The starting design was a 122-residue nanobody (VHH) directed at 5'-methylthioadenosine/S-adenosylhomocysteine nucleosidase (MtnN) from Buchnera aphidicola subsp. Baizongia pistaciae. Nothing was measured in a laboratory: every structure and outcome was computed.

Target sequence: MKKEIKKNYRIGIIAALQQEVQILFNKLKNYKINKISNITFYIGNIHNIHVVLAKSGVGKVFSGITCALLLQKYKVKFIINIGSAGSLNKNLKPGSIIIPTNVCYHDVNLTAFGYSIGQIKNCPKTFLSNTLMLKLTEKYLFENKIKYQKKLMISGDIFIDTCEKKSLLKKRFPKAIAVDMEAAAIAHVCYQFNIPILIIKSISDSSDINAADNFKYFINLASKNSSLVTINVLQTLFKNTKNILFDNNNRC

Starting binder: EVQLLESGGGEVQPGGSLRLSCAASGFTFSSYYMSWYRQAPGKQREWVSTITSGGSTNYAESVKGRFTISRDNAKNTLYLQMSSLRAEDTAVYYCATHYDLSSGEYYYMDVWGQGTLVTVKP

Backbone model:
């Protein structure tokens, strides 16, 4: 059973930037590199789990294409999105850990057609993270006394770097604690293909006038933290049964 | 137990200078990124400056050229040298750490100091 799961089950791990994938890449064993267009795939093993690690590029389109290739070309059965995020919550410093329960777009507005702000036509209001994987990740974080937040995160093709943009997002999405440029697009693809997703982010900036400088300065710390949480989640999956990976019938 | 203790706040005239200190204990100070934040009355806490474990520095646009962050790893102390002070710099200043999960037993490093008040008189 457990050997059969490892042999037949691939996990896709996706982030936008080299800094965000580098630590996981350094952990890959027996790997090969494949490029499709400007997207790089690293195929190998972490903790005896078959992994396809992808550097997608920034934004919704790059991450959406990368996720679709992971699902259709590499046949992955579970997606983990990692990397950095901007904070919308005053209590989140750079390095803080976020494991969103759900994500949505912040740059979609179909309210003229009766949808909620951020909602795509024929989609739920928000895309959900996998419940069992959230609980597994929470157990790891709690047992190691690592503080984290598990609220809404929002995504769009805008780097949030002004008080005006940040305030507008907080007004429109009062439950959102963080913002990135990839997670909702990846979750949207996973929703369309009925594939479970887990999202692990670390704060790199406060989405204000200093955000670009903070991002440059903290991206390595945020990438390290999101990667280390991910490595420990993978180690726990290797030790645990296929029931966690395959029991995903609550995705919608 | 991790502790951060700020000092050096006080009253100063516009254009004046102050040096803030933050005494750190209970962790391997040299291994962590350290930051200063500030909170003016009625406003949210905002980032001022960061210094890495390796000594690289970064500053908010509002304080660039006027403030200098430094650290003394032998004394486990973080500093903020403030010059050309303005009324807008009036705030409670906080010392803070950042999570670094590669450091192992320092998982409690999401810690703030109690703050030190800086008042720039009009």
């Amino acid at each position: 059973m457990k050997k059969e799961i490892k042999k037949n089950y691939r996990i896709g791990i996706i982030a936008a930037l080299q800094q965000e994938v580098q630590i996981l890449f350094n952990k890959l064993k027996n790997y090969k590199i494949n490029k499709i267009s400007n997207i790089t795939f690293y195929i190998g093993n972490i903790h005896n789990i078959h992994v396809v690690l992808a550097k997608s590029g920034v934004g919704k389109v790059f991450s959406g294409i990368t996720c679709a290739l992971l699902l259709q070309k590499y046949k992955v059965k579970f997606i983990i999105n990692i990397g950095s995020a901007g904070s919308l919550n005053k209590n989140l410093k750079p390095g803080s850990i976020i494991i969103p329960t759900n994500v949505c777009y912040h740059d979609v507005n179909l309210t003229a057609f009766g949808y909620s702000i951020g909602q795509i036509k024929n989609c739920p209001k928000t895309f959900l993270s996998n419940t069992l994987m959230l609980k597994l990740t929470e157990k790891y974080l709690f047992e190691n006394k690592i503080k984290y937040q598990k609220k809404l995160m929002i995504s769009g093709d805008i780097f949030i770097d002004t008080c005006e943009k940040k305030s507008l997002l907080k007004k429109r999405f009062p439950k959102a604690i963080a913002v990135d440029m990839e997670a909702a697009a990846i979750a949207h693809v996973c929703y369309q293909f009925n594939i479970p997703i887990l999202i692990i982010k670390s704060i790199s900036d406060s989405s204000d006038i200093n955000a670009a400088d903070n991002f440059k300065y903290f991206i390595n710390l945020a990438s390290k933290n999101s990667s280390l949480v991910t490595i420990n989640v993978l180690q726990t999956l290797f030790k645990n049964t296929k029931n966690i990976l395959f029991d995903n019938n609550n995705r919608c | 137990e991790v502790q951060l203790l700020e000092s050096g706040g006080g009253e100063v005239q516009p254009g004046g200078s102050l040096r803030l200190s933050c005494a750190a204990s209970g962790f391997t100070f040299s291994s962590y990124y350290m930051s200063w934040y500030r909170q003016a009355p009625g406003k949210q806490r905002e980032w001022v400056s960061t210094i890495t474990s390796g000594g690289s520095t970064n500053y908010a646009e509002s304080v660039k050229g006027r403030f200098t962050i430094s650290r003394d790893n032998a004394k486990n102390t973080l500093y903020l040298q403030m010059s050309s002070l303005r009324a807008e710099d009036t705030a409670v200043y906080y010392c803070a750490t950042h999570y670094d999960l590669s450091s192992g037993e320092y998982y409690y490093m999401d810690v703030w100091g109690q703050g030190t008040l800086v008042t720039v008189k009009p």

Residues are numbered sequentially along each chain, not by an antibody scheme. The binder's Tyr33, Thr50 and Asn58 gathered around the target's helical residues Tyr217 and Phe218, while framework Trp47 and Lys64 met the neighbouring stretch from Asn210 to Asn214. In the third binding loop, CDR3, Leu101 nestled against target Ile146, Asn225 and Leu228, and Asp100 and Asp110 formed salt bridges with target Lys224 and Lys93, respectively. Each mutant was built on, and compared with, the best design so far, called the incumbent.

## Mutant 1

The mutations were tyrosine 108 to histidine, methionine 109 to phenylalanine and valine 111 to tyrosine. Val111 had grazed target Lys93, and the other two had no stable contact. The set was expected to leave the complex about as strong as before. The new residues found no new partners, and binder Ala96 lost its contact with Lys93. The starting design remained the incumbent.

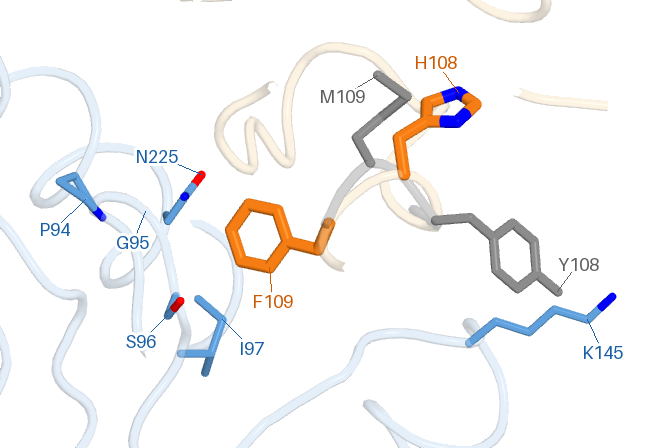
Tyrosine 108 to histidine and methionine 109 to phenylalanine, with old side chains gray, new ones orange and target residues, including Ser96 and Lys145, blue. Only one of the repeated predictions is pictured each time, with dashes for its possible hydrogen bonds; the description keeps to bonds found in a majority of the models.

## Mutant 2

This mutant combined serine 35 to isoleucine, serine 56 to tyrosine, threonine 57 to isoleucine and aspartate 100 to serine. Ser35 and Ser56 had brushed target Phe218 and Tyr217, respectively, and Thr57 had made a backbone hydrogen bond to Tyr217. Asp100 had lain against target Leu221 while pairing with Lys224. The changes sharply decreased predicted affinity and were discarded. No reliable pose emerged. A lost salt bridge or crowding by larger side chains may have been responsible, but neither was tested alone.

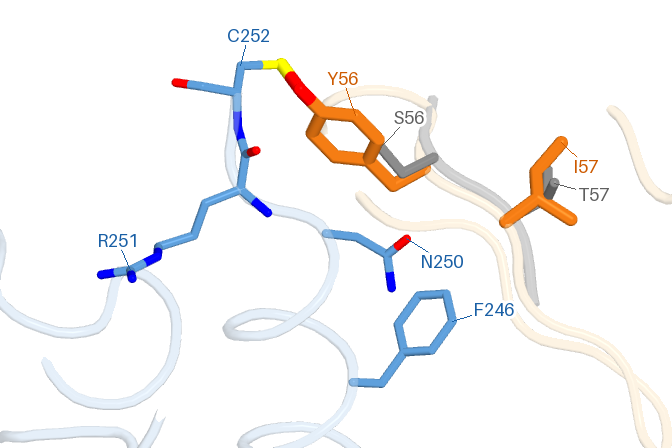
Serine 56 to tyrosine and threonine 57 to isoleucine, with the old binder overlaid on the new pose near target Phe246, Asn250, Arg251 and Cys252.

## Mutant 3

Tyrosine 108 to leucine accompanied methionine 109 to phenylalanine and valine 111 to tyrosine. Of the old residues, only Val111 had reached the target, lightly, at Lys93. The modelled hold was looser than the incumbent's, and the mutant was dropped. Its contacts were essentially unchanged and did not explain the decline. Since it differed from mutant 1 only at position 108, leucine apparently suited that site less well than histidine.

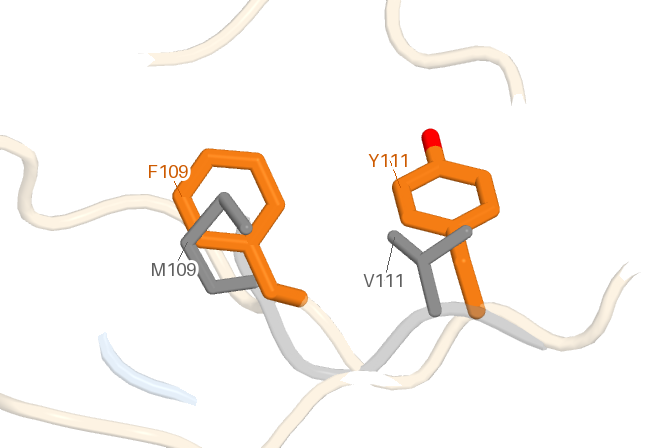
Methionine 109 to phenylalanine and valine 111 to tyrosine, with no target residue near enough to draw.

## Mutant 4

The mutations were threonine 52 to methionine, tyrosine 99 to valine, leucine 101 to isoleucine and aspartate 110 to tryptophan. Thr52 had skimmed target Tyr217, and Tyr99 had hydrogen-bonded to target Lys147 and Asn225. Leu101 had sat among target Ile146, Asn225 and Leu228, and Asp110 had paired with Lys93. With these in place, the binder was predicted to underperform the incumbent by a wide margin and was set aside. It could not be placed on the target with confidence. Disturbing several CDR3 contacts at once was a plausible cause.

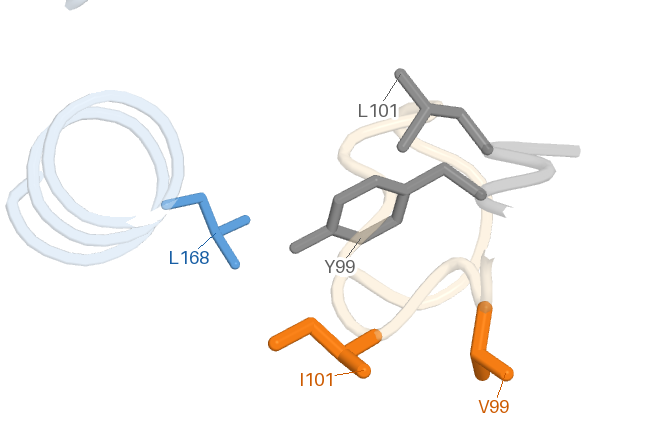
Tyrosine 99 to valine and leucine 101 to isoleucine, with the old binder overlaid on the new pose near target Leu168.

## Mutant 5

Threonine 50 to valine and tyrosine 108 to aspartate joined methionine 109 to phenylalanine and valine 111 to tyrosine. Thr50, in CDR2, had rested on target Phe218, while the other three offered only Val111's light touch on Lys93. The combination was expected to strengthen the complex, and it became the incumbent.

Val50 stayed against Phe218, Asp108 formed a salt bridge with target Lys147, and Phe109 made a backbone hydrogen bond to target Lys93. Tyr111 had no lasting contact. The binder also gave up Asp110's salt bridge and Tyr99's hydrogen bond to Lys147. Because mutants 1 and 3 shared Phe109 and Tyr111, the advantage over them lay with positions 50 and 108, most plausibly the new charge pair.

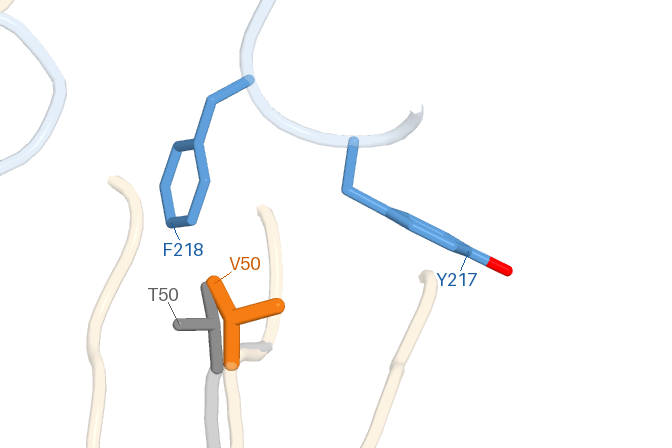
Threonine 50 to valine beside target Tyr217 and Phe218.

## Mutant 6

Valine 50 to threonine was paired with aspartate 108 to glutamate. Val50 had contacted target Phe218, and Asp108 had paired with target Lys147. The computed hold was slightly looser, so the incumbent stayed. Thr50 still met Phe218, whereas Glu108 touched Lys147 without a salt bridge. Glutamate carries the same charge on a longer arm, which may have positioned it less well.

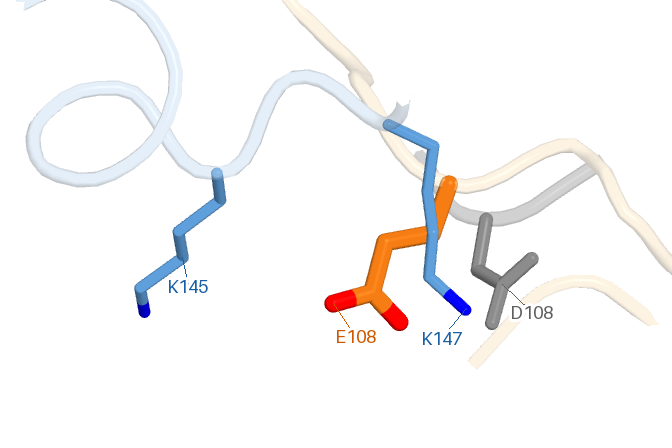
Aspartate 108 to glutamate beside target Lys145 and Lys147.

## Mutant 7

Valine 50 to threonine came with serine 102 to aspartate. Val50 had leaned on target Phe218, and Ser102 had hydrogen-bonded to target Lys224. Predicted affinity hardly altered, and neither mutation was kept. Thr50 engaged both Tyr217 and Phe218, and binder Thr52 and Ser56 gained backbone hydrogen bonds to Tyr217. Asp102 lay against target Lys224 and Leu228 but formed no salt bridge. Unless the effects cancelled, position 50 accepted either of these similarly shaped residues.

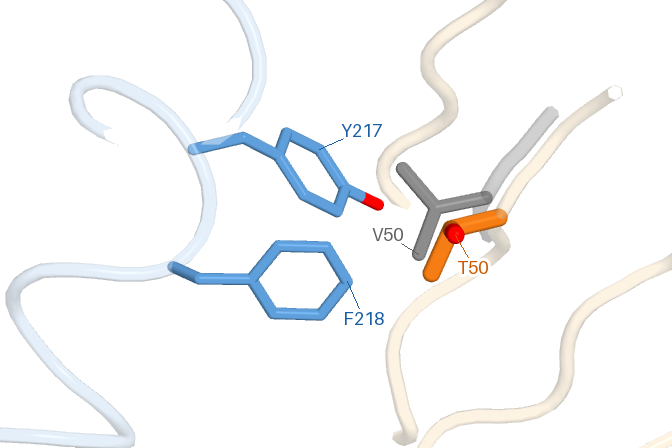
Valine 50 to threonine beside target Tyr217 and Phe218.

## Mutant 8

The sole mutation was threonine 97 to alanine, at a CDR3 residue that had made a backbone hydrogen bond to target Lys93. With alanine in place, the binder roughly matched the incumbent in the prediction and did not replace it. Ala97 only grazed Lys93, suggesting that the hydrogen bond was dispensable here.

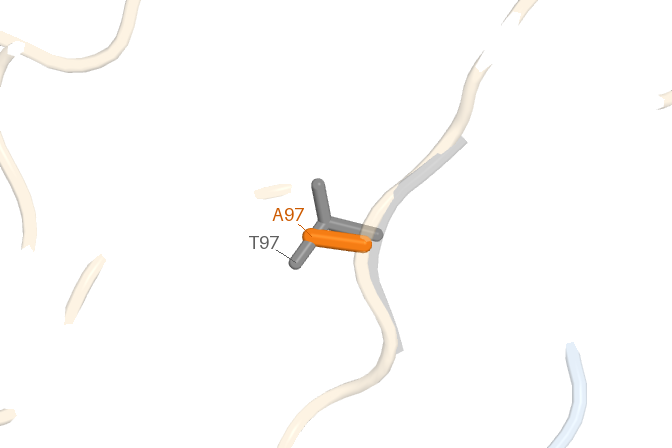
Threonine 97 to alanine, with no target residue near enough to draw.

## Mutant 9

The mutations were threonine 52 to serine, serine 53 to threonine, alanine 96 to threonine and phenylalanine 109 to tyrosine. The first two sites, in CDR2, had lacked stable contacts. Ala96 had brushed target Lys93, to which Phe109 made a backbone hydrogen bond. The set was expected to strengthen the complex, and all four were carried forward.

Ser52 and nearby Ser56 gained backbone hydrogen bonds to target Tyr217, Thr96 hydrogen-bonded to Lys93, and Thr53 remained unengaged. Tyr109 kept the bond to Lys93, lay against target Ser96 and Lys147, and hydrogen-bonded to the Lys147 backbone. Its added hydroxyl probably helped it span two target loops, although no mutant isolated that contribution.

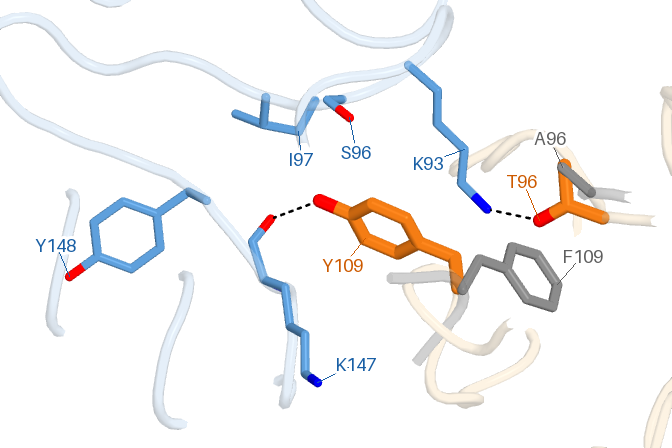
Phenylalanine 109 to tyrosine and alanine 96 to threonine among target residues including Lys93, Ser96 and Lys147.

## Mutant 10

Threonine 96 to alanine was combined with tyrosine 106 to valine. Thr96 had hydrogen-bonded to target Lys93, and Tyr106 had skimmed target Asn144 and Lys145. Predicted affinity stayed about the same, and the incumbent was retained. Ala96 rested on Lys93 and Val106 on Lys145, while binder Thr97 lost its backbone bond to Lys93. Thr96 therefore seemed unlikely to account alone for the preceding gain.

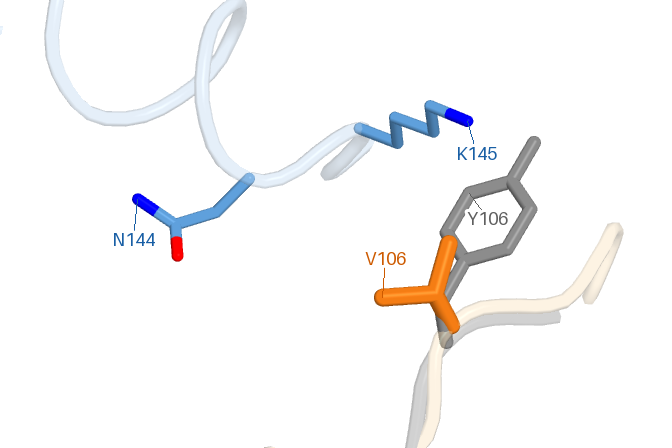
Tyrosine 106 to valine beside target Asn144 and Lys145.

## Mutant 11

Serine 56 to asparagine altered a CDR2 residue with a backbone hydrogen bond to target Tyr217. It left the modelled hold much as it was and was not adopted. Asn56 preserved the bond, as backbone interactions often allow. Elsewhere, binder Tyr99 gained contact with target Ile97, and Ser102 let go of target Lys224.

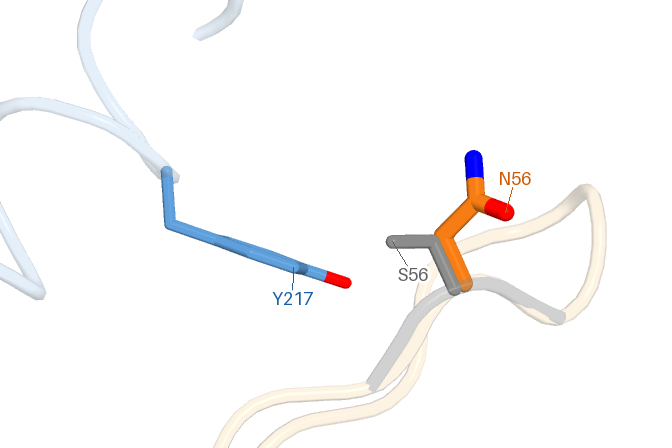
Serine 56 to asparagine beside target Tyr217.

## Mutant 12

Serine 56 to threonine accompanied serine 103 to threonine. Ser56 had bonded to target Tyr217, whereas Ser103, in CDR3, had no regular partner. The binder was predicted to perform about as well as the incumbent, which stayed. Thr56 kept the backbone bond and also pressed against Tyr217, while Thr103 remained free. Other contacts appeared, including framework Gln44 against target Lys90, but Ser102 lost its hydrogen bond to target Lys224. Added contacts thus did not guarantee a gain.

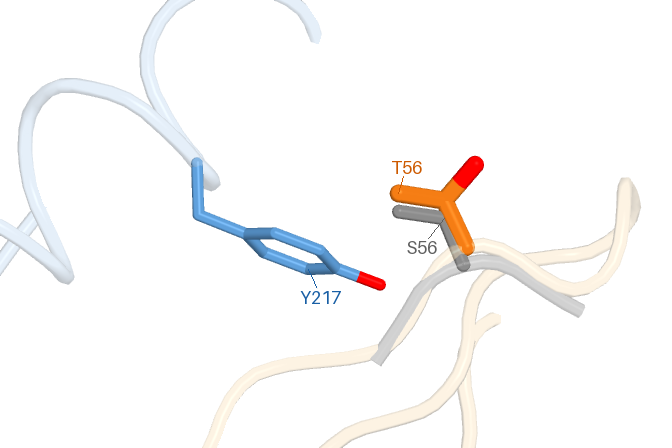
Serine 56 to threonine beside target Tyr217.

## Mutant 13

Serine 56 to asparagine was paired with threonine 97 to serine. The old residues had made backbone hydrogen bonds to target Tyr217 and Lys93, respectively. The pair was expected to strengthen the complex, and this mutant became the incumbent. Both bonds persisted, and binder Tyr99 lost a contact with target Ile146, so the contacts offered no explanation. Asn56 alone had been neutral, which pointed to Ser97, by itself or together with Asn56. Smaller size was probably not the whole reason, since alanine at 97 had brought no gain earlier.

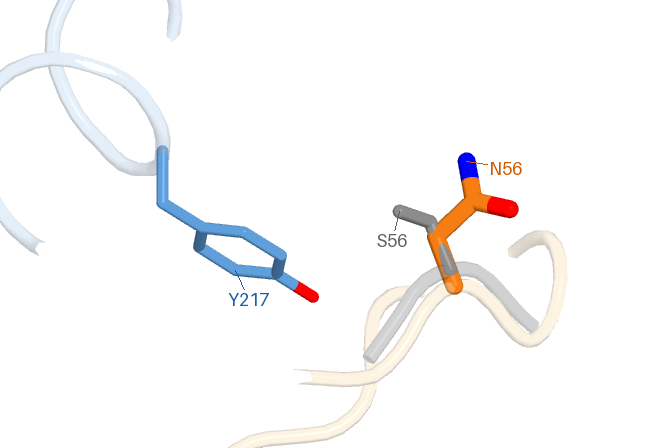
Serine 56 to asparagine, shown with target Tyr217.

## Mutant 14

The mutations were threonine 53 to serine and tyrosine 106 to valine. Thr53 had no stable partner, and Tyr106 had rested on target Lys145. The changes did not appreciably alter predicted affinity and were not kept. Ser53 stayed unengaged and Val106 maintained the Lys145 contact, suggesting that an aromatic ring was unnecessary there.

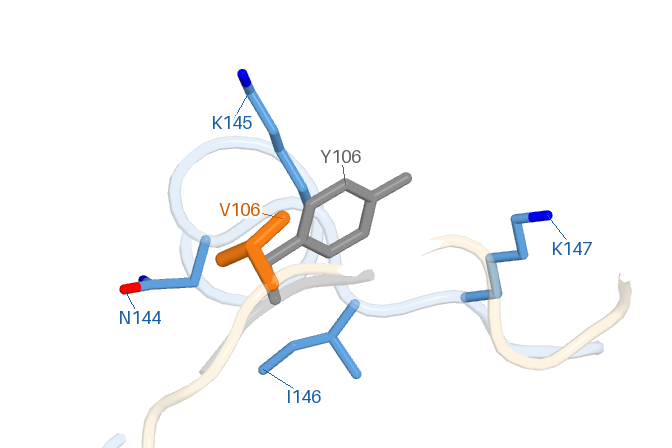
Tyrosine 106 to valine beside target Asn144, Lys145, Ile146 and Lys147.

## What the predictions favored

The best design was mutant 13, which incorporated the changes from mutants 5 and 9. It had a confidently modelled interface and was predicted to bind far better than the start.

Final binder: EVQLLESGGGEVQPGGSLRLSCAASGFTFSSYYMSWYRQAPGKQREWVSVISTGGNTNYAESVKGRFTISRDNAKNTLYLQMSSLRAEDTAVYYCTSHYDLSSGEYYDYDYWGQGTLVTVKP

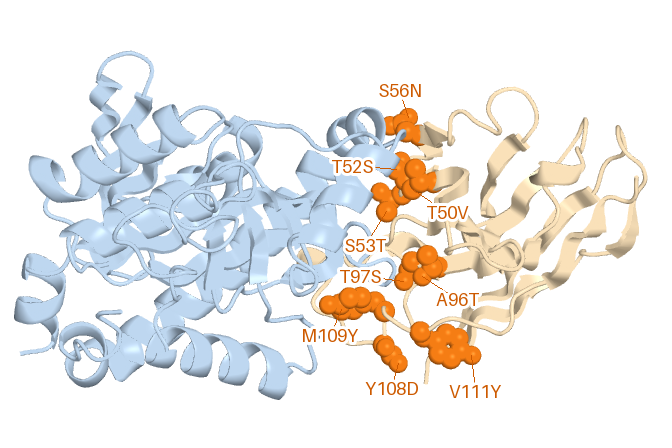
The whole final complex, with the target pale blue, the binder pale orange and side chains that differ from the start as orange spheres.

The predictions favored a binder that covered target Tyr217 and Phe218 with aromatic Tyr33 and a compact valine or threonine at 50, while small polar residues at 52 and 56 supplied backbone hydrogen bonds. Alongside, framework Trp47 lay on target Asn210 and Asn214, and Lys64 paired with target Asp213. In CDR3, His98 met target Pro94 and Phe218, Tyr99 bonded to Asn225, acidic Asp100 paired with Lys224, and hydrophobic Leu101 fitted against Ile146, Leu228 and Val229.

Toward the target loops bearing Lys93 and Lys147, the favored combination was a short acid at 108, tyrosine at 109 and serine at 97. Binder positions 53, 103 and 106 appeared tolerant of the substitutions tried. The predictions argued against leucine at 108 and, more tentatively, glutamate. They argued most strongly against sets of mutations that introduced bulky side chains at the interface while replacing residues in the stretch from Tyr99 to Leu101.